The target is acylphosphatase.

Target sequence: MTYYDTDMIYKNNVMIYHRQGIIMEQSRVHLVIKGRVQGVFYRASTQATAINLGLKGWVRNLPDGSVEAVFEGPTENIGVAVEWCRQGPPGASVSEIDEKCSDYTGEYSHFSVTYGW

Starting minibinder: FIKLSPEQSRKVSALLIQARNLYAGGKKAEGKRIYNALREKYGLAQLRQILRENLSPDEDFNRMERWMSQ

Here is the predicted structure of the unmutated complex.
């Protein structure tokens, strides 16, 4: 559903943002990124990408050598972030990404890197 | 030092990391232009502090420090 006014509108856990007639759909995506992706600056680079795209969420290493991430924010910008994740920083070699989309929750205030398990 | 909120510090760190990744990935002129702008505004000492505040593993900080020092 789309509206062209100045009010923020919420529908089906998607925040529809009216600013000068622009409608921005919000989404959530969960990724498991496989390959040579730990020890290659992947987490810090993912956070930098998310911050530059205005996305919230987190990224962490998993014990099996993969990287797990959640992005929340404008659907278009999540698409850009996921495409970046397919490349990663120089030195990374991404072999596979398991992607699961879900409804926006609004639970994150920033994008964090989690270093513990 | 220029006063920065934690959010502003994170954004500067993110731009600096982006500059390094562009440079290391073959877009050297683009990465260097971003770095030079940040270096001119904040200076090396403040950029190092910003990285210290925002990069936890010594490996990640050292990677950025080596790049800035070349």
């Amino acid at each position: 559903m789309t509206y062209y006014d100045t009010d923020m509108i919420y529908k089906n856990n998607v925040m529809i943002y009216h600013r000068q007639g622009i409608i921005m759909e919000q989404s959530r995506v969960h990724l498991v990124i496989k390959g040579r992706v730990q020890g290659v600056f992947y987490r810090a680079s993912t956070q930098a990408t998310a911050i530059n795209l205005g996305l919230k969420g987190w990224v962490r290493n998993l014990p099996d050598g993969s990287v797990e991430a959640v992005f929340e924010g404008p659907t278009e910008n999540i698409g850009v972030a996921v495409e970046w994740c397919r490349q990663g920083p120089p030195g990374a070699s991404v072999s596979e990404i398991d992607e699961k989309c879900s409804d926006y929750t609004g639970e994150y205030s920033h994008f964090s890197v989690t270093y513990g398990w | 030092f220029i006063k920065l909120s934690p959010e502003q510090s994170r954004k500067v760190s993110a731009l600096l990391i982006q500059a390094r990744n562009l440079y290391a990935g073959g877009k050297k002129a683009e990465g260097k232009r971003i770095y030079n702008a940040l270096r001119e505004k904040y200076g090396l000492a403040q950029l190092r502090q910003i990285l210290r505040e925002n990069l936890s593993p010594d490996e990640d900080f050292n990677r950025m420090e080596r790049w800035m020092s070349q």

All structures and outcomes here are computed predictions, and real binding may differ.

The first round gives the binder methionine in place of Ile17 and tyrosine in place of both Arg63 and Met64. All three original residues rest against the target's Phe41, and Ile17 also meets its Ala48. With these changes, affinity will probably fall sharply. The model cannot place the variant reliably, perhaps because two added rings crowd the space around Phe41.

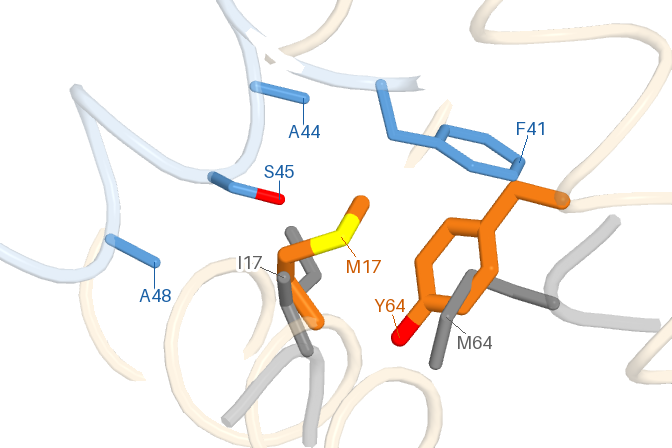
Methionine at 17 and tyrosine at 64 near the target's Phe41 and Ala48, with old side chains gray, new ones orange and target residues blue. The close-ups each come from a single predicted structure, whose polar contacts are dashed; the text goes by what most predictions agree on, which may be fewer bonds.

Next, from the starting design again, come glutamate in place of Lys11, leucine in place of Ile17 and arginine in place of Gln18. Lys11 grazes the target's Ile51, and Gln18 hydrogen bonds to its Asn52. The predicted outcome for engagement is a large loss. No convincing complex emerges, so the reshaped hydrophobic contact and the two altered charges all remain suspects.

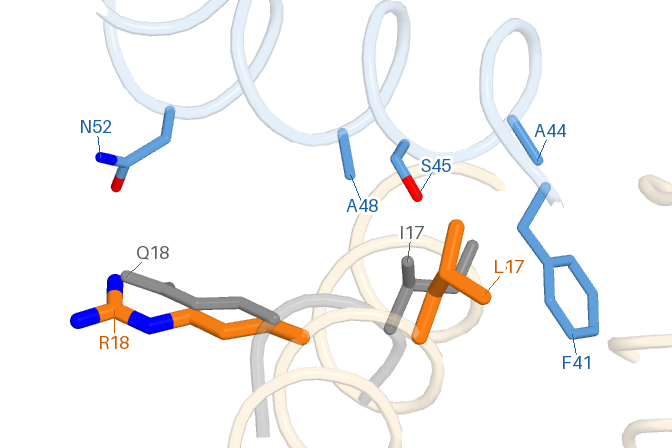
Leucine at 17 and arginine at 18, with the target's Phe41, Ala48 and Asn52.

Round three tries methionine in place of Arg20 and arginine in place of Asn21. Arg20 lies against the target's Phe41, while Asn21 hydrogen bonds to its Ser45 and touches its Pro90. Compared with the start, predicted binding suffers badly. The binder's placement becomes uncertain; a long arginine may not fit where a short amide reached Ser45.

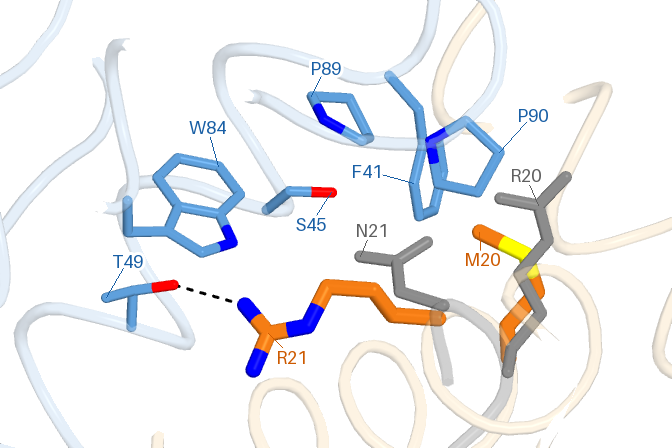
Arginine at 21 and methionine at 20, with the target's Phe41, Ser45 and Pro90.

Leucine in place of Ile17 returns, now with methionine in place of Arg63, altering two neighbors of the target's Phe41. This variant shows a steep drop in computed affinity, and it has no dependable docking position. Both replacements are hydrophobic, which suggests that greasiness alone does not satisfy this patch.

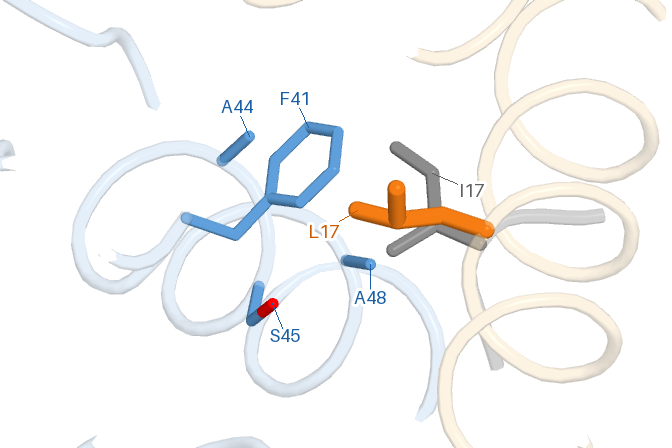
Leucine at 17 beside the target's Phe41, Ala44, Ser45 and Ala48.

Round five brings arginine in place of Leu15, alanine in place of Gly25 and glutamine in place of Arg63. Leu15 and Gly25 just brush the target's Asn52 and Pro90, respectively, and Arg63 leans on its Phe41. When these enter the starting design, modelled binding is greatly weakened. Arg15 drifts clear of the target, but Ala25 and Gln63 keep their predecessors' contacts, leaving the size of the drop unexplained.

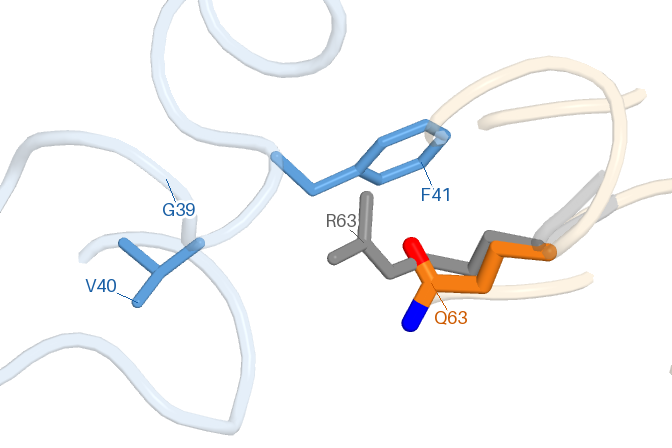
Glutamine at 63 near the target's Gly39, Val40 and Phe41.

Round six uses arginine in place of Lys11, aspartate in place of Glu59 and phenylalanine in place of Trp67. Lys11 skims the target's Ile51, Glu59 skims its Gly39, and Trp67 makes no lasting contact. The combination is predicted to favor complex formation, and it becomes the best design so far. The binder settles into a shifted position, with Arg11 still skimming Ile51 and neither Asp59 nor Phe67 holding on to the target. These conservative swaps may help the helices sit better, but none can be credited individually.

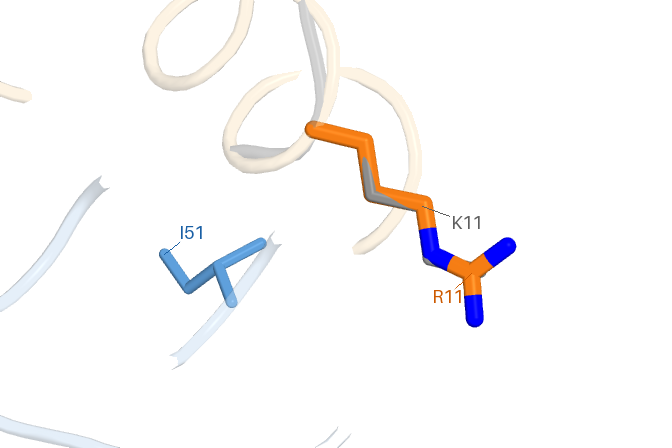
Arginine in place of Lys11 by the target's Ile51, with the old binder overlaid on the new pose.

That design now receives methionine in place of Arg10, proline in place of Leu15 and leucine in place of Arg20. Arg10 and Leu15 lightly touch the target's Ile51 and Asn52, respectively, while Arg20 flanks its Phe41. Affinity will probably plunge. The model finds no trustworthy arrangement. Proline lacks the backbone hydrogen a helix needs, so it may disrupt the first helix, which supplies much of the interface.

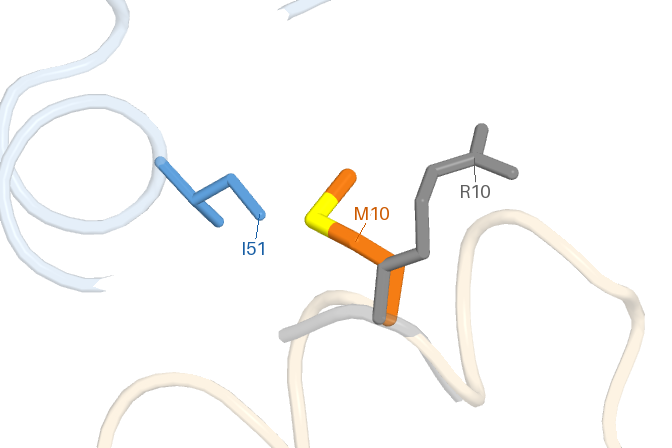
Methionine in place of Arg10 by the target's Ile51, overlaid on the earlier pose.

Round eight introduces glutamate in place of Gln8 and alanine in place of both Arg63 and Arg66. Of these, only Arg63 steadily touches the target, at Phe41. The expected result for engagement is a heavy loss. The binder moves, and none of the new residues keeps hold of the target. Alanine is probably too short to reach the ring, though the binder also loses considerable positive charge.

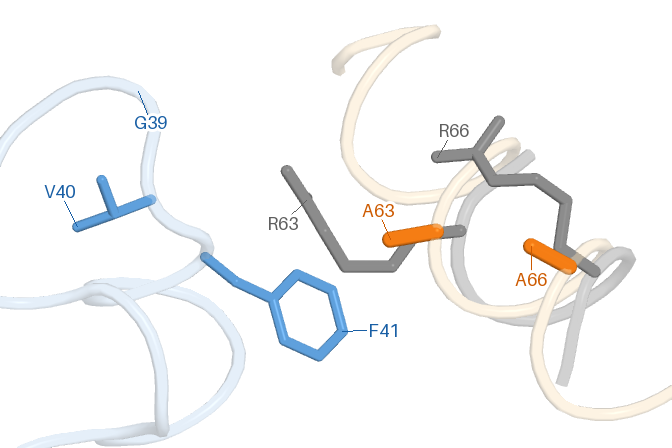
Alanines at 63 and 66, with the target's Gly39, Val40 and Phe41.

Then come isoleucine in place of Ala14, which nestles against the target's Ala48 and Ile51, and methionine in place of Glu30, which sits away from the interface. Against the best design so far, the computed binding outcome is a major setback. The complex is left unresolved. Alanine lets a helix approach closely, and a branched side chain could prop the surfaces apart.

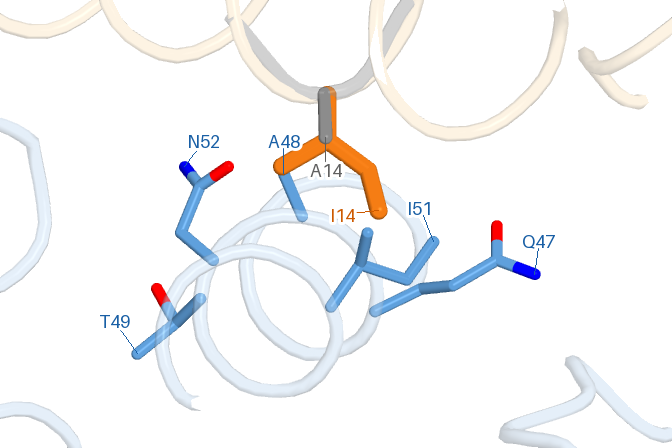
Isoleucine at 14 near the target's Ala48 and Ile51, overlaid on the earlier pose.

Round ten has threonine in place of Glu30, glutamate in place of Arg33 and glutamine in place of Asp60. The first two lie on the second helix, off the interface, while Asp60 abuts the target's Phe41. The variant loses a great deal of predicted affinity and cannot be positioned with confidence. Either a longer side chain beside Phe41 or rearranged charges on the second helix could be responsible.

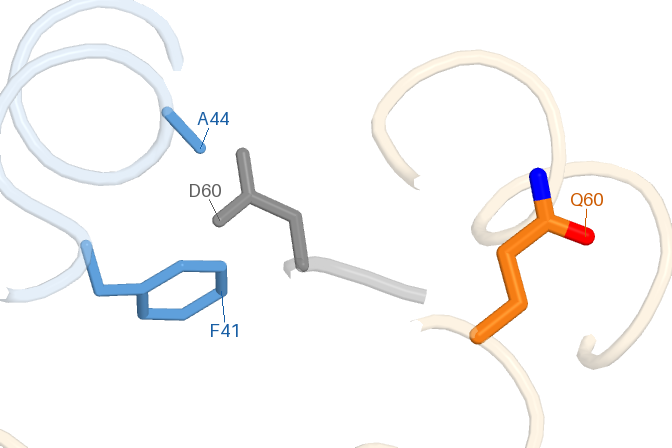
Glutamine at 60 near the target's Phe41 and Ala44, overlaid on the earlier pose.

Round eleven puts serine in place of Arg10, which grazes the target's Ile51, and alanine in place of Pro57, a loop residue resting on its Tyr115. When these join the best design so far, predicted binding improves, and both are carried forward. Ser10 still grazes Ile51 and Ala57 has only a faint contact with Tyr115, but the binder's Ser56 gains a hydrogen bond to that tyrosine. The new bond may explain the gain, although the two changes cannot be separated.

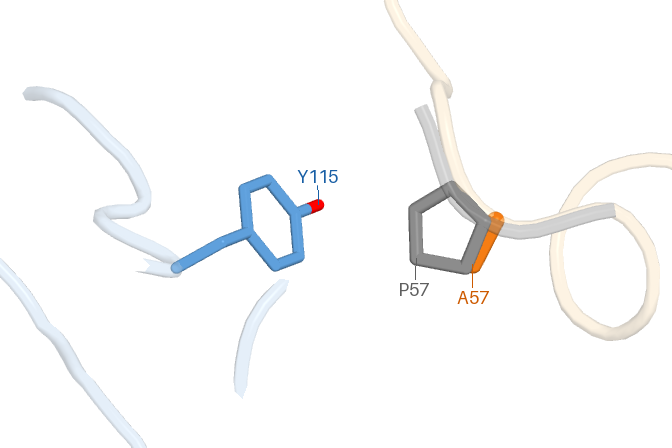
Alanine in place of Pro57 beside the target's Tyr115.

The updated design takes asparagine in place of Arg11, glutamate in place of Leu55 and isoleucine in place of Met64. Arg11 and Leu55 brush the target's Ile51 and Ala44, respectively, and Met64 presses against its Phe41. The set likely disfavors complex formation, and strongly. No clear binding mode remains. Flexible methionine may follow the ring better than either isoleucine or the earlier tyrosine, and a charge at 55 may be unwelcome too.

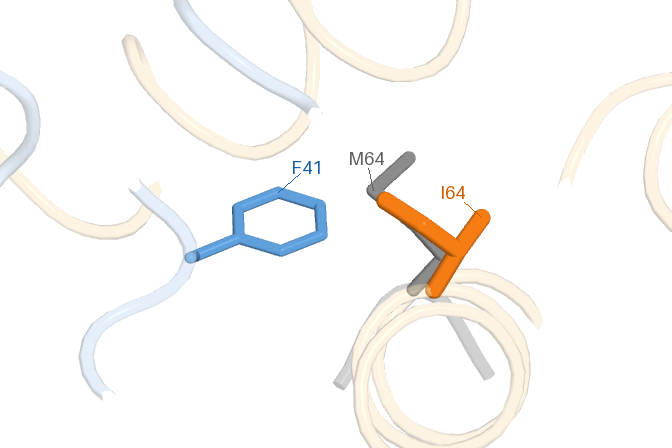
Isoleucine in place of Met64 beside the target's Phe41.

Round thirteen tests glutamate in place of Ile17 and phenylalanine in place of Arg63. Both originals touch the target's Phe41, with Ile17 also reaching its Ala48. Affinity will probably be much lower. The model cannot settle on a complex. Burying a carboxylate against nonpolar groups is costly, and since designs with leucine or methionine at 17 also fare poorly, isoleucine's shape may matter as well.

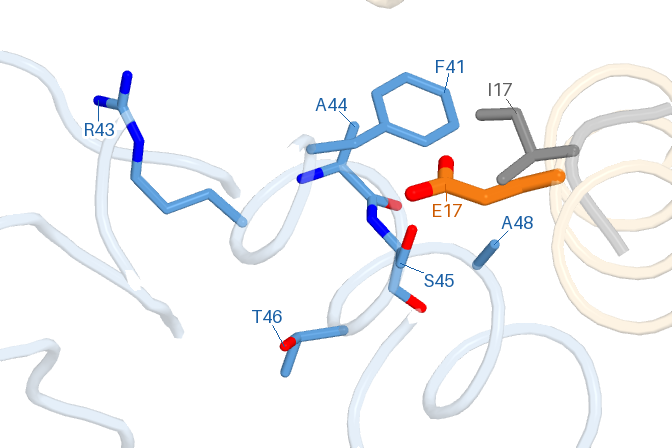
Glutamate at 17 near the target's Phe41 and Ala48, overlaid on the earlier pose.

Next are isoleucine in place of Leu15, alanine in place of Arg20 and leucine in place of Arg63. Leu15 skims the target's Asn52, and both arginines border its Phe41. The modelled effect on engagement is a severe loss. Ile15 and Leu63 preserve their contacts, but Ala20 falls short of the target, and the hydrogen bonds from the binder's Gln18 to Asn52 and Ser56 to Tyr115 disappear. Stripping support from Phe41 may loosen the wider interface.

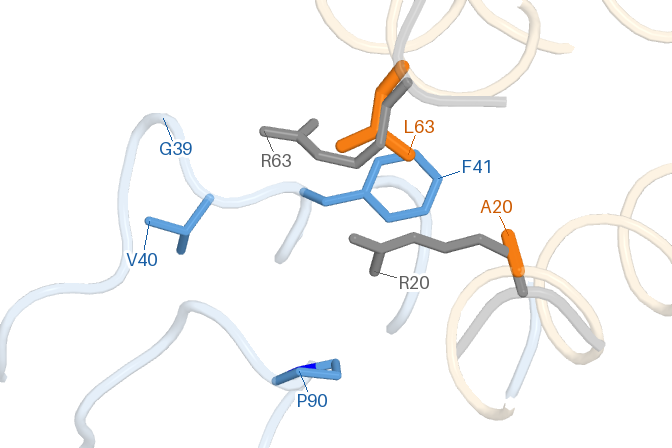
Leucine at 63 and alanine at 20, with the target's Val40, Phe41 and Pro90.

Round fifteen pairs lysine in place of Gln18, the hydrogen bond partner of the target's Asn52, with alanine in place of Gly25, at the edge of its Pro90. The predicted binding outcome is a wash, and the best design so far stays. Ala25 still brushes Pro90. Lys18 only grazes Asn52, but the backbone of the binder's Ala14 picks up a hydrogen bond to it, which may compensate.

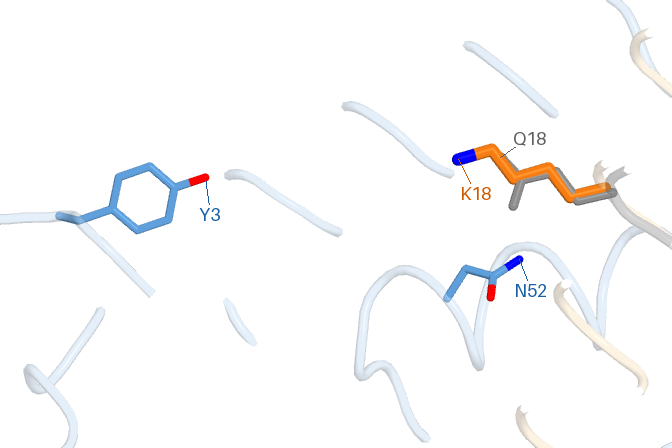
Lysine in place of Gln18, with the target's Tyr3 and Asn52.

Round sixteen offers phenylalanine in place of Leu15, marginally touching the target's Asn52, and asparagine in place of Asp60, next to its Phe41. This variant loses computed affinity, though less dramatically than earlier losers. Both new residues keep the old contacts, yet the binder's Ser56 loses its hydrogen bond to the target's Tyr115. Aspartate's charge may help organize the nearby loop, though the added ring could also be responsible.

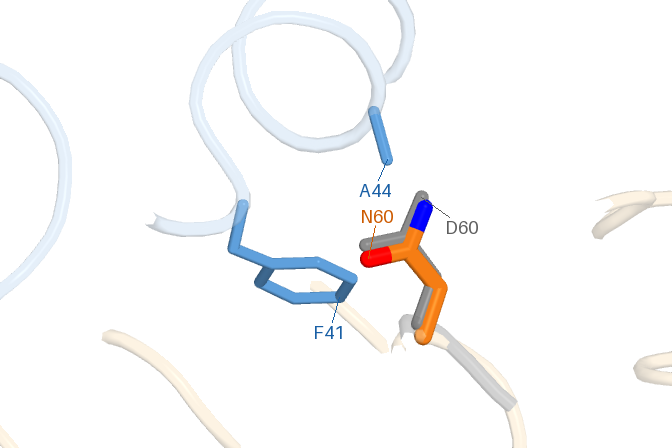
Asparagine in place of Asp60, with the target's Phe41 and Ala44.

Now arginine returns in place of Ser10, on the fringe of the target's Ile51, with glycine in place of Arg63, against its Phe41. With this pair introduced, binding is expected to weaken greatly. Arg10 grazes Ile51, while Gly63 loses touch with the target. Since an earlier best design carried Arg10, glycine is the likelier cause: it removes the side chain and tends to destabilize helices.

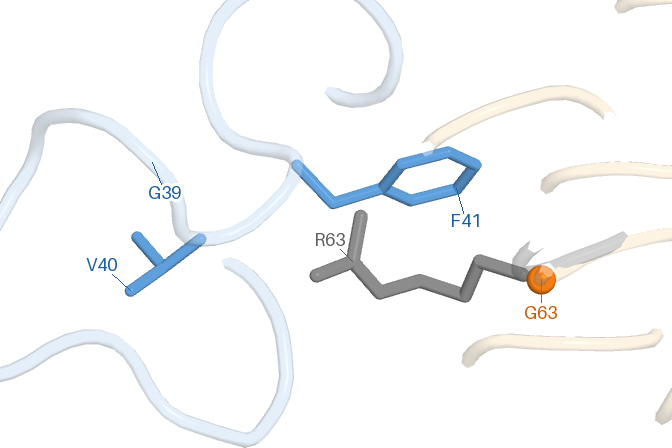
Glycine in place of Arg63 near the target's Gly39, Val40 and Phe41.

Round eighteen combines valine in place of Gly25, leucine in place of Asp60 and phenylalanine in place of Arg63. Gly25 skirts the target's Pro90, and the other two adjoin its Phe41. The trio is predicted to disfavor complex formation heavily, and the binder's location is again unclear. As before, extra hydrophobic bulk around Phe41 seems a poor substitute for the charged residues there.

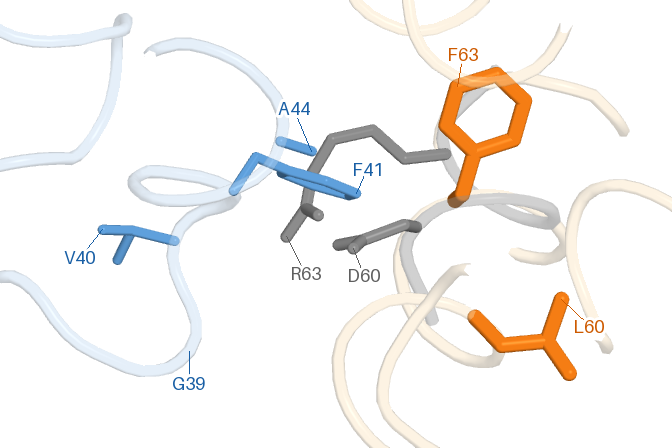
Phenylalanine at 63 and leucine at 60, with the target's Val40, Phe41 and Ala44.

Round nineteen places methionine at Arg11, tyrosine at Leu15 and proline at Ala57. The outgoing residues lightly touch the target's Ile51, Asn52 and Tyr115, respectively. Affinity will probably decrease steeply. Met11 and Tyr15 keep those light contacts and Pro57 sits more fully against Tyr115, so the contacts do not explain the loss.

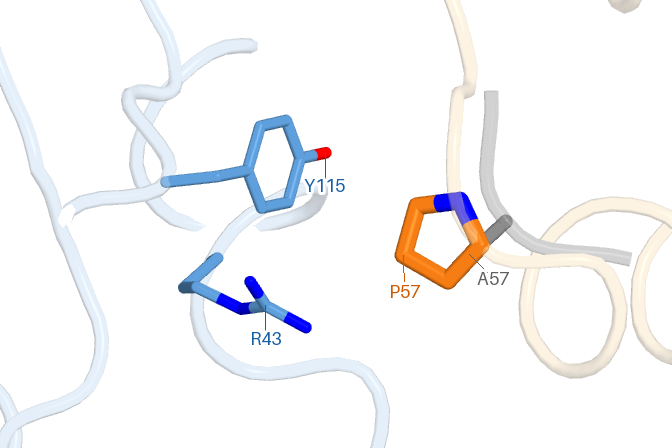
Proline in place of Ala57, with the target's Arg43 and Tyr115.

The best design overall is the one from round eleven, carrying Ser10, Arg11, Ala57, Asp59 and Phe67. It has a confidently modelled interface and better predicted binding than the start.

Final minibinder: FIKLSPEQSSRVSALLIQARNLYAGGKKAEGKRIYNALREKYGLAQLRQILRENLSADDDFNRMERFMSQ

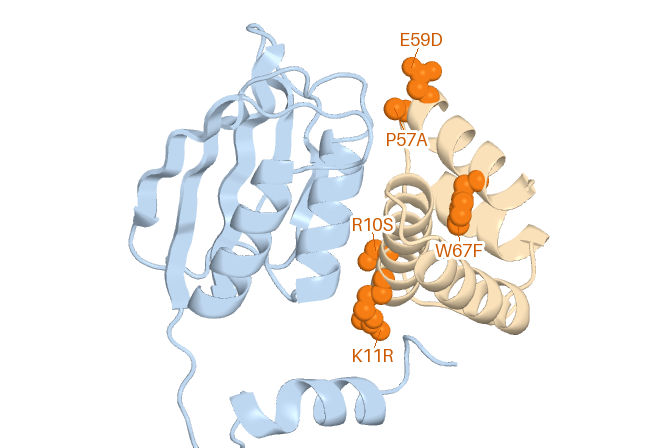
The final complex, with the target pale blue, the binder pale orange and side chains that differ from the start as orange spheres.

The predictions favor a binder that surrounds the target's Phe41 with Ile17, Arg20, Asp60, Arg63 and Met64, a mix of fitted hydrophobic side chains and charged ones that also lie against the ring. Every round that alters this group loses ground, though always with several changes at once. Along the first helix, they favor a small Ala14 against the target's Ala48 and Ile51, and compact Asn21 and Ala24 by its Pro90, with Asn21 hydrogen bonding to its Ser45. The target's Asn52 appears to want a hydrogen bond partner, whether Gln18 or the binder's backbone, and its Tyr115 suits the hydroxyl of Ser56.

The predicted gains come from changes at or beyond the rim that leave these central residues intact. The changes to avoid, on this evidence, are added bulk or truncated side chains around Phe41, a charge at binder position 17, large residues at 14 or 21, and proline within the first helix.